User: The target is a peptidase A2 domain-containing protein from peanut, Arachis hypogaea, possibly a single domain of it: MSHLCPLYITTTLSGIKVNNILIDGGAAISLLPERMLIKVGKHPNDLIPRNIAVTDFNGTSTPARGLVTLTVKVGSSERNTVFVVVPSRASYNALLGRDWIHGVGAAFYCASECSSMDKRW

The starting binder is this nanobody: QVQLQESGGGLVQAGGSLRLSCAASERLSNFPLMGWYRQAPGKEREFVATIDDLGNTNYADSVKGRFTISRDNAKNTVYLQMNSLKPEDTAVYYCAALYSRRGSLNFYWGQGTQVTVSS

Structure prediction before any mutation:
């Protein structure tokens, strides 16, 4: 019944408490709106550049600003997660996708693997 | 199969109290985070309160000071004590949890329990 409803949490990203974090098992990758970079203690120069685009469930394609790794801590659970930083106006402050849910590493976000995360496929 | 079973909902007059229970099918140490969300008719589901496995709590501004979330590891149960209830608190209340096993995190929802606060 309600397993289709996404879960919003408040948790810690690299030591900073962040609310409105969306956990979405329908998303393959984790996303960080660009506006959140400074709030989680990162500078645009900290980003690893990548020439990739992210397509949301509305079909809108947004080019990534780059990648950043943040430590996601929920209670005693802690894992490093690579976020694709996008100039998004989404209401969430971060999105945790299947990469975080299943603990998949950053190697899956290279340019050849990032095409499989594009919902236009 | 992780299962979450809510109970404790009902009809109460404004100013009253209810305690909701969410019994998990496994030890609470397997759940880094558990919490309560609510959905009023015609509205989107909204955050109410969460408690993590270290005891840290978070509350929506609308319920701070009136609601208390707690966990009882011996009973595998999370509680939501709701005091000073208002008609605005009327909703279906859902338990939600993050479950951790073998390097994987999954989330689960309960089926919901109705809370109705009459004026």
């Amino acid at each position: 019944m309600s397993h289709l409803c996404p879960l919003y949490i408040t948790t810690t990203l690299s030591g900073i408490k962040v609310n409105n974090i969306l956990i979405d098992g329908g998303a393959a990758i984790s996303l960080l709106p660009e506006r959140m970079l400074i709030k989680v203690g990162k500078h645009p120069n900290d980003l690893i550049p990548r020439n990739i685009a992210v397509t949301d469930f509305n079909g809108t394609s947004t080019p990534a600003r780059g990648l950043v790794t943040l430590t996601v801590k929920v209670g005693s659970s802690e894992r490093n997660t690579v976020f694709v930083v996008v100039p998004s106006r989404a209401s969430y402050n971060a999105l945790l996708g299947r990469d975080w849910i299943h603990g998949v590493g950053a190697a899956f976000y290279c340019a050849s693997e990032c095409s499989s995360m594009d919902k236009r496929w | 199969q992780v299962q979450l079973q809510e109970s404790g909902g009902g009809l109460v007059q404004a100013g009253g109290s209810l305690r909701l229970s969410c019994a998990a099918s496994e030890r609470l140490s397997n759940f880094p985070l558990m919490g309560w969300y609510r959905q009023a008719p015609g509205k989107e589901r909204e955050f109410v309160a969460t408690i993590d496995d270290l005891g840290n709590t978070n509350y929506a501004d609308s319920v701070k000071g009136r609601f208390t979330i707690s966990r009882d590891n011996a009973k595998n149960t999370v509680y939501l004590q709701m005091n000073s209830l208002k008609p605005e608190d009327t909703a279906v209340y859902y338990c939600a949890a993050l479950y951790s096993r073998r390097g994987s995190l999954n989330f689960y929802w309960g089926q919901g329990t109705q809370v109705t606060v009459s004026s």

Where do they meet?

Reply: All structures and outcomes here are computed, not measured. Numbering runs sequentially along each chain and follows no antibody scheme.

The target's strand residues Leu7, Ile9, Ile23 and Val74 form a hydrophobic surface, met by the nanobody's CDR1, CDR3 and framework. CDR2 lies against the target loop at Gly75 and Ser76, while CDR3 also reaches target Arg79 and the helical residues Trp100, Ile101 and His102. Each variant is compared with the reference, meaning the best design so far.

User: What does mutating binder Leu54 to Tyr do?

Reply: Leu54, in CDR2, rests against target Gly75 and Ser76. With tyrosine, predicted binding is greatly reduced, so the starting design remains the reference. The variant has no reliable placement on the target. A large, rigid ring may fit this loop less well than leucine does.

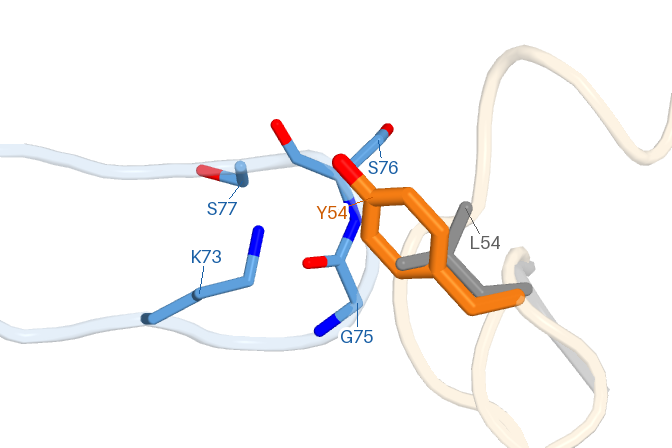
Leu54 to Tyr laid onto the reference pose, with the old side chain gray, the new one orange, and target Lys73, Gly75, Ser76 and Ser77 blue. Here and below, any dashes link polar atoms that lie close in one sampled model; the description keeps to bonds found in a majority of the models.

User: And binder Leu98 to Ile?

Reply: Leu98, in CDR3, contacts target Leu7 and Ile23. Predicted affinity rises, and this variant becomes the reference. Ile98 keeps those contacts and also reaches target Ile9. Moving the branch closer to the backbone probably suits the shape of this patch while preserving hydrophobic character.

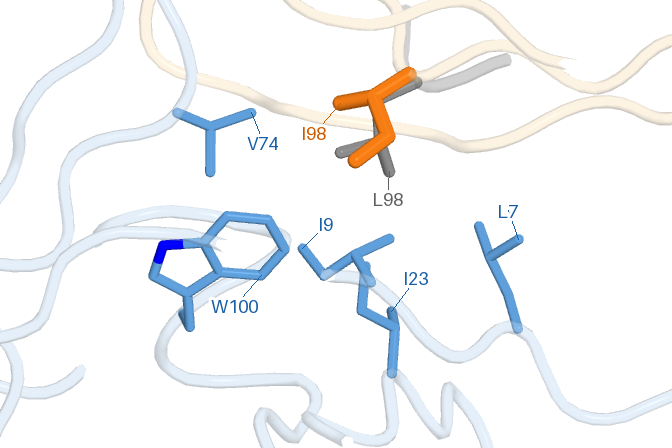
Leu98 to Ile, with target Leu7, Ile9, Ile23, Val74 and Trp100.

User: What about binder Asp52 to Ser?

Reply: Asp52, in CDR2, sits against target Gly75. The variant ranks far lower, and aspartate stays. No dependable complex is predicted. Serine might be too short to maintain the contact, or the carboxylate might help shape CDR2.

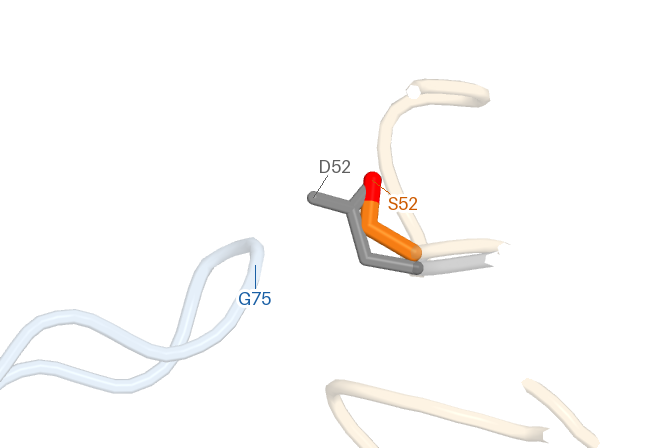
Asp52 to Ser laid onto the reference pose, beside target Gly75.

User: How does binder Phe107 to Lys fare?

Reply: In the reference, this CDR3 ring covers target Leu4, Leu7 and Ile23. The predicted effect is strongly negative, so phenylalanine is kept. The variant's position on the target is uncertain. Lysine likely leaves the hydrophobic patch poorly covered and brings a charge that is costly to bury.

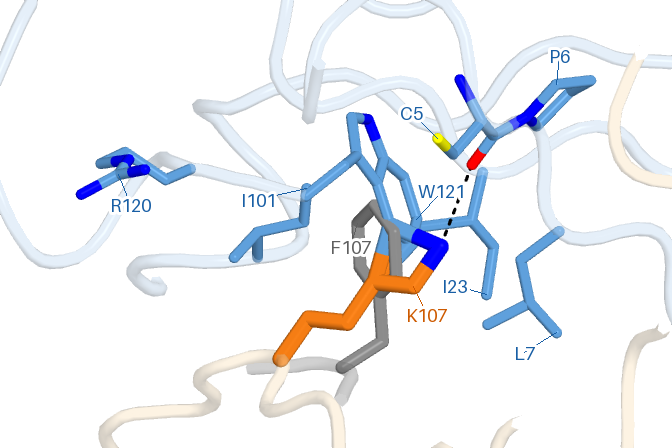
Phe107 to Lys, with target residues including Cys5, Pro6, Leu7, Ile23 and Ile101.

User: What happens with binder Asp53 to Glu?

Reply: Asp53, in CDR2, lies against target Ser76 and hydrogen-bonds to its backbone and side chain. Predicted affinity falls sharply, and the mutation is dropped. No trustworthy pose emerges. Since glutamate keeps the charge, its extra length may put the carboxylate out of register with Ser76.

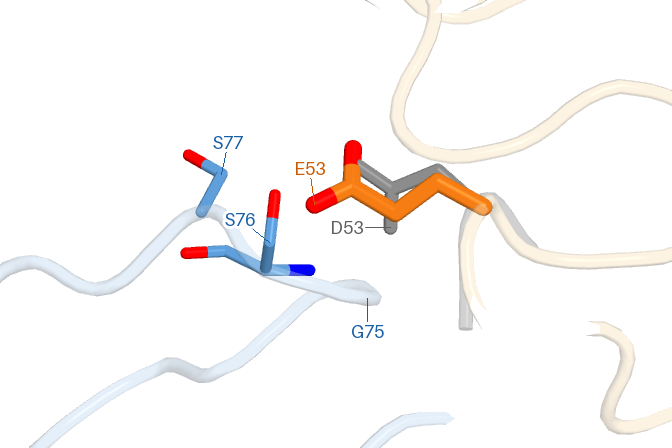
Asp53 to Glu laid onto the reference pose, with target Gly75, Ser76 and Ser77.

User: And binder Ser104 to Ile?

Reply: Ser104, in CDR3, hydrogen-bonds to target His102. The variant is inferior by the score, so serine stays. Isoleucine still touches His102, but its side chain cannot form a hydrogen bond, which suggests that this spot prefers a polar group.

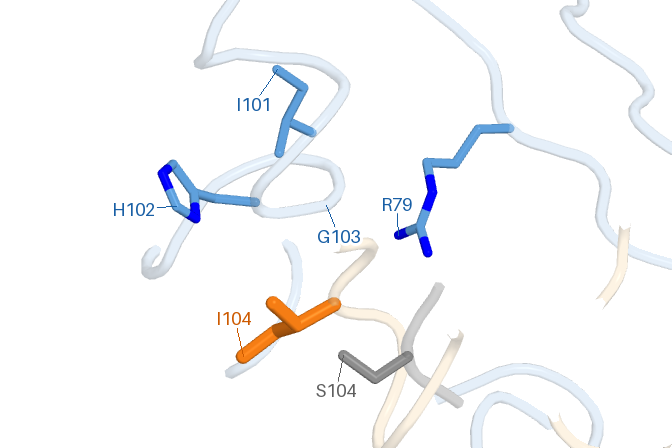
Ser104 to Ile, with target Arg79, Ile101, His102 and Gly103.

User: What does binder Asp53 to Gln give?

Reply: This replaces the aspartate bonded to target Ser76. Predicted binding is much reduced, and the reference stands. The nanobody cannot be placed with confidence. Glutamine can form hydrogen bonds, but it is as long as glutamate and may have the same geometric problem.

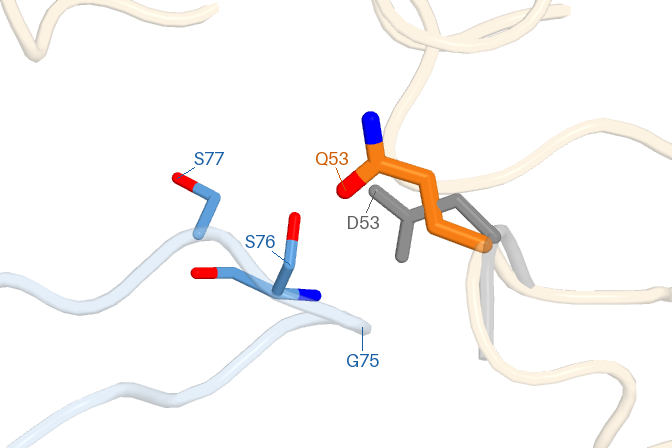
Asp53 to Gln laid onto the reference pose, near target Gly75, Ser76 and Ser77.

User: How about binder Leu33 to His?

Reply: Leu33, in CDR1, nestles against target Ile9 and Val74. Histidine ranks far lower and is not carried forward. The modelled complex is too uncertain to read contacts from, but a polar ring is plausibly a poor partner for these aliphatic side chains.

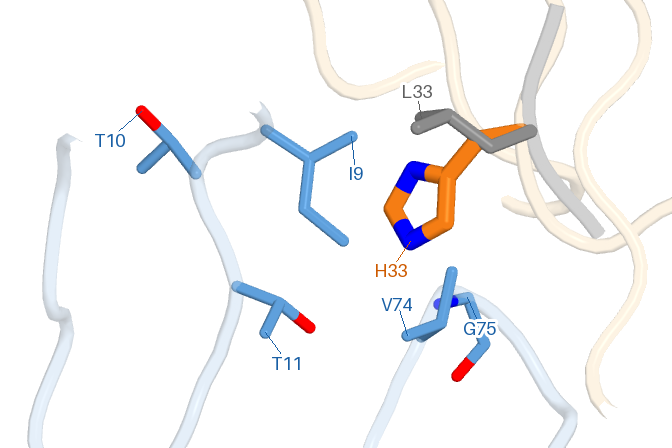
Leu33 to His laid onto the reference pose, with target Ile9, Thr10, Thr11, Val74 and Gly75.

User: And binder Asp53 to Thr?

Reply: The aspartate engages both the backbone and the hydroxyl of target Ser76. Threonine has a large negative predicted effect, leaving the reference as it is. No clear binding mode appears. A short polar side chain seems insufficient, perhaps because a hydroxyl cannot reproduce the bonding of a carboxylate.

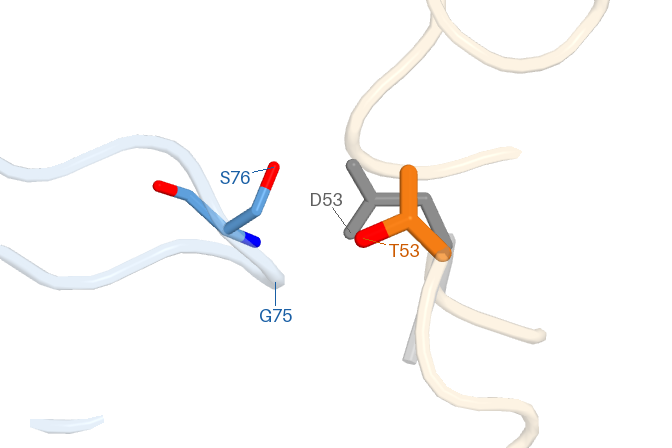
Asp53 to Thr laid onto the reference pose, beside target Gly75 and Ser76.

User: What about binder Asp53 to His?

Reply: Here a ring replaces the carboxylate that meets target Ser76. The variant is far inferior by the score, and Asp53 is retained. Again the pose is unresolved. Together, the variants here suggest that the loop favors aspartate's combination of short reach and negative charge.

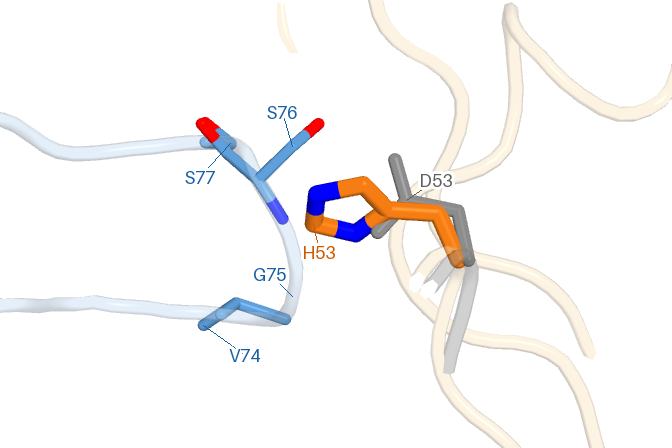
Asp53 to His laid onto the reference pose, with target Val74, Gly75, Ser76 and Ser77.

User: What is the effect of binder Ser100 to Lys?

Reply: Ser100, in CDR3, has no consistent contact with the target. Predicted binding is improved, and Lys100 joins Ile98 in the reference. The longer side chain only grazes target Ser77, too faint a contact to explain the gain.

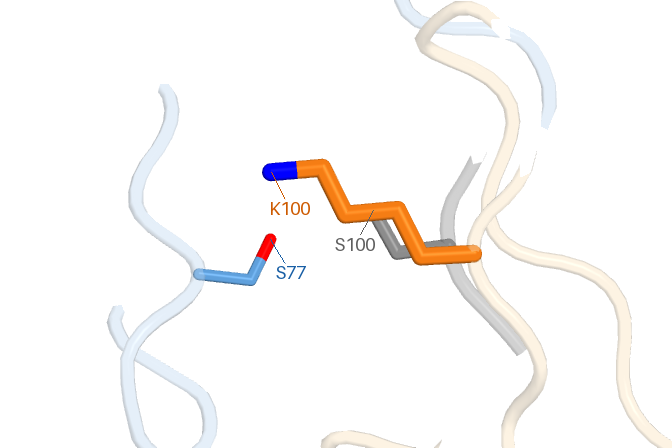
Ser100 to Lys, with target Ser77.

User: And binder Leu105 to Val?

Reply: Leu105, in CDR3, leans on target Arg79 and Trp100, and its backbone hydrogen-bonds to that of target Ile101. Predicted affinity falls, so leucine stays. Valine keeps the backbone bond and touches Trp100 and Ile101, but loses Arg79. Elsewhere, binder Lys100 settles against target Ser77, and binder Tyr37 loses its packing with target Tyr8. A side chain that branches next to the backbone may fit less well here.

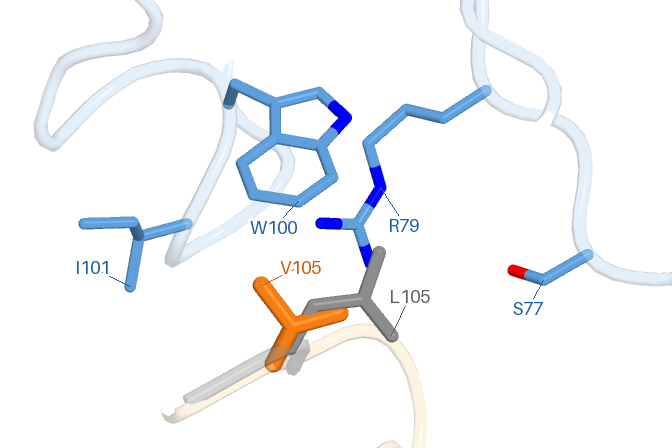
Leu105 to Val, with target Ser77, Arg79, Trp100 and Ile101.

User: How does binder Leu33 to Asp compare?

Reply: The leucine contacts target Ile9 and Val74. Predicted binding is severely reduced, and the reference is kept. There is no credible docked arrangement. As with histidine, the likely cost is a polar group facing a hydrophobic surface, here with a full charge.

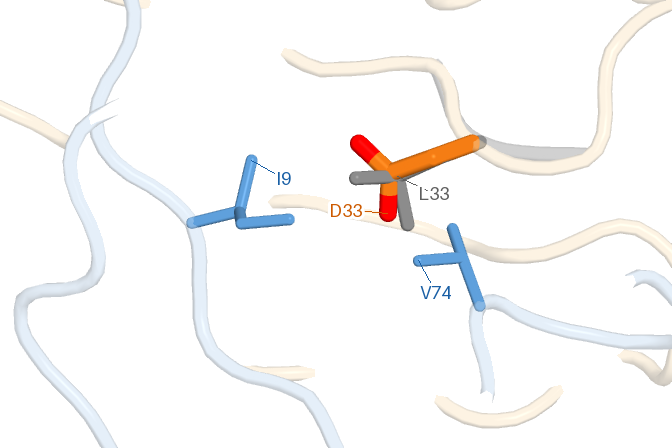
Leu33 to Asp laid onto the reference pose, with target Ile9 and Val74.

User: What about binder Asp52 to Tyr?

Reply: Asp52 touches target Gly75. This variant ranks much lower and is set aside. Its orientation on the target is unreliable. With both small serine and bulky tyrosine disfavored, aspartate's particular shape or charge may matter, though the Gly75 contact alone does not explain why.

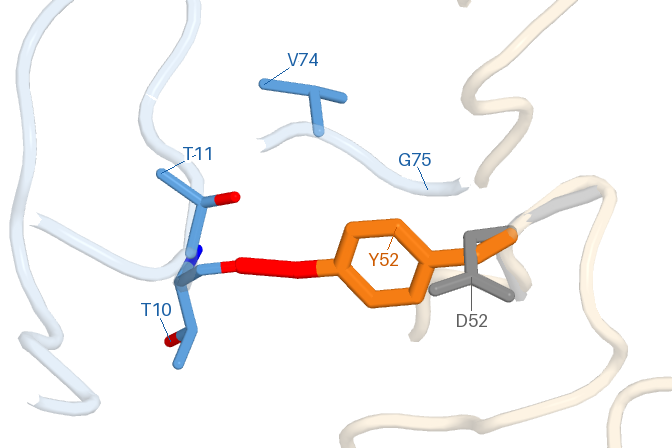
Asp52 to Tyr, with target Thr10, Thr11, Val74 and Gly75.

User: And binder Asn106 to Pro?

Reply: Asn106, in CDR3, only brushes target Ile101 and His102. The predicted effect is strongly positive, and Pro106 enters the reference. Proline itself just skims Ile101, but nearby contacts change. Binder Ser104 now rests against target His102 and binder Phe107 reaches target Ile101, while binder Gly103 loses its backbone hydrogen bond to target Arg79. Proline restricts the backbone, so it may hold CDR3 in a shape that suits the target helix.

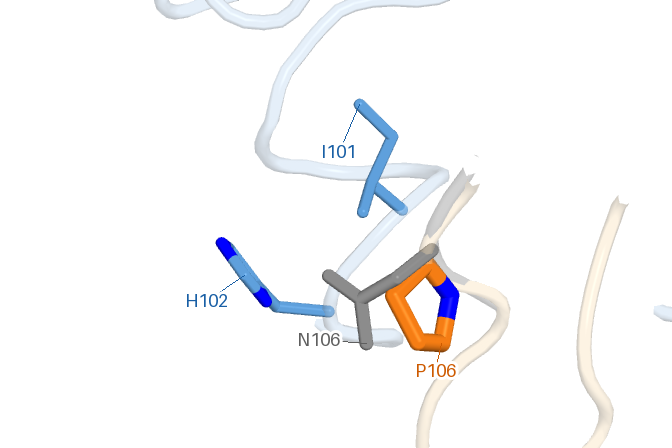
Asn106 to Pro, with target Ile101 and His102.

User: What does binder Leu105 to Ile do?

Reply: Leu105 still contacts target Arg79 and Trp100, with its backbone bonded to target Ile101. The variant ranks lower, so leucine remains. Isoleucine keeps the same partners, so the contacts do not account for the loss. Like valine, it branches next to the backbone, which may be awkward in this loop.

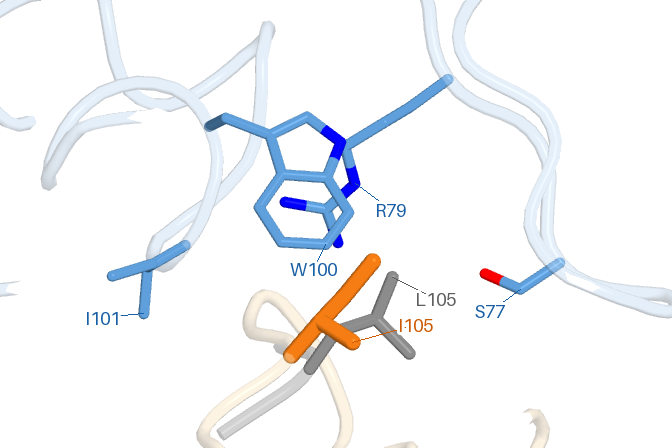
Leu105 to Ile, with target Ser77, Arg79, Trp100 and Ile101.

User: How about binder Ser104 to Asp?

Reply: In the current reference, Ser104 touches target His102 without a hydrogen bond. Predicted binding is essentially unchanged, and serine is kept. Aspartate retains the contact and adds a hydrogen bond to His102, whose benefit may be offset by the cost of stripping water from a charged group.

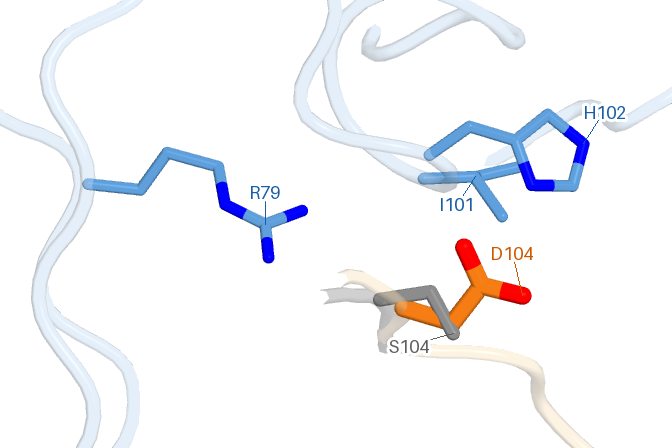
Ser104 to Asp, with target Arg79, Ile101 and His102.

User: Which design ranks highest overall?

Reply: The one combining Leu98 to Ile, Ser100 to Lys and Asn106 to Pro. It ranks far higher than the start, and its interface is confidently predicted.

Its sequence is: QVQLQESGGGLVQAGGSLRLSCAASERLSNFPLMGWYRQAPGKEREFVATIDDLGNTNYADSVKGRFTISRDNAKNTVYLQMNSLKPEDTAVYYCAAIYKRRGSLPFYWGQGTQVTVSS

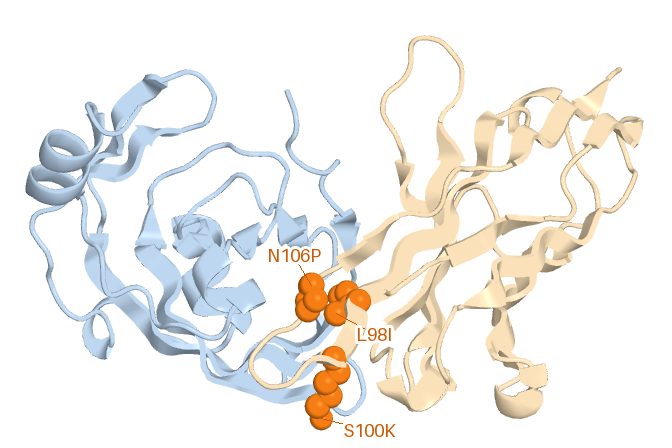
The whole final complex, with the target pale blue, the binder pale orange and the side chains that differ from the start as orange spheres.

User: What does this target want from a binder?

Reply: The predictions favor hydrophobic side chains over the target's strands: binder Leu33 against target Ile9, and binder Ile98 and Phe107 against target Leu7 and Ile23. At the target's Gly75 and Ser76 loop, they favor binder Asp52, Asp53 and Leu54, with Asp53 supplying hydrogen bonds. Framework Tyr37 and Trp109 bond to the target backbone at Tyr8 and Cys5, though no variant tests their importance.

Near the target helix, the predictions prefer a small polar residue at binder position 104, leucine at 105 and proline at 106, the last probably for loop shape. Lysine is favored over serine at binder position 100 despite little contact.

For predicted binding, the binder changes to avoid are polar or charged residues at 33, lysine at 107, tyrosine at 54, replacement of Asp52 or Asp53 and, less severely, isoleucine at 104 and valine or isoleucine at 105.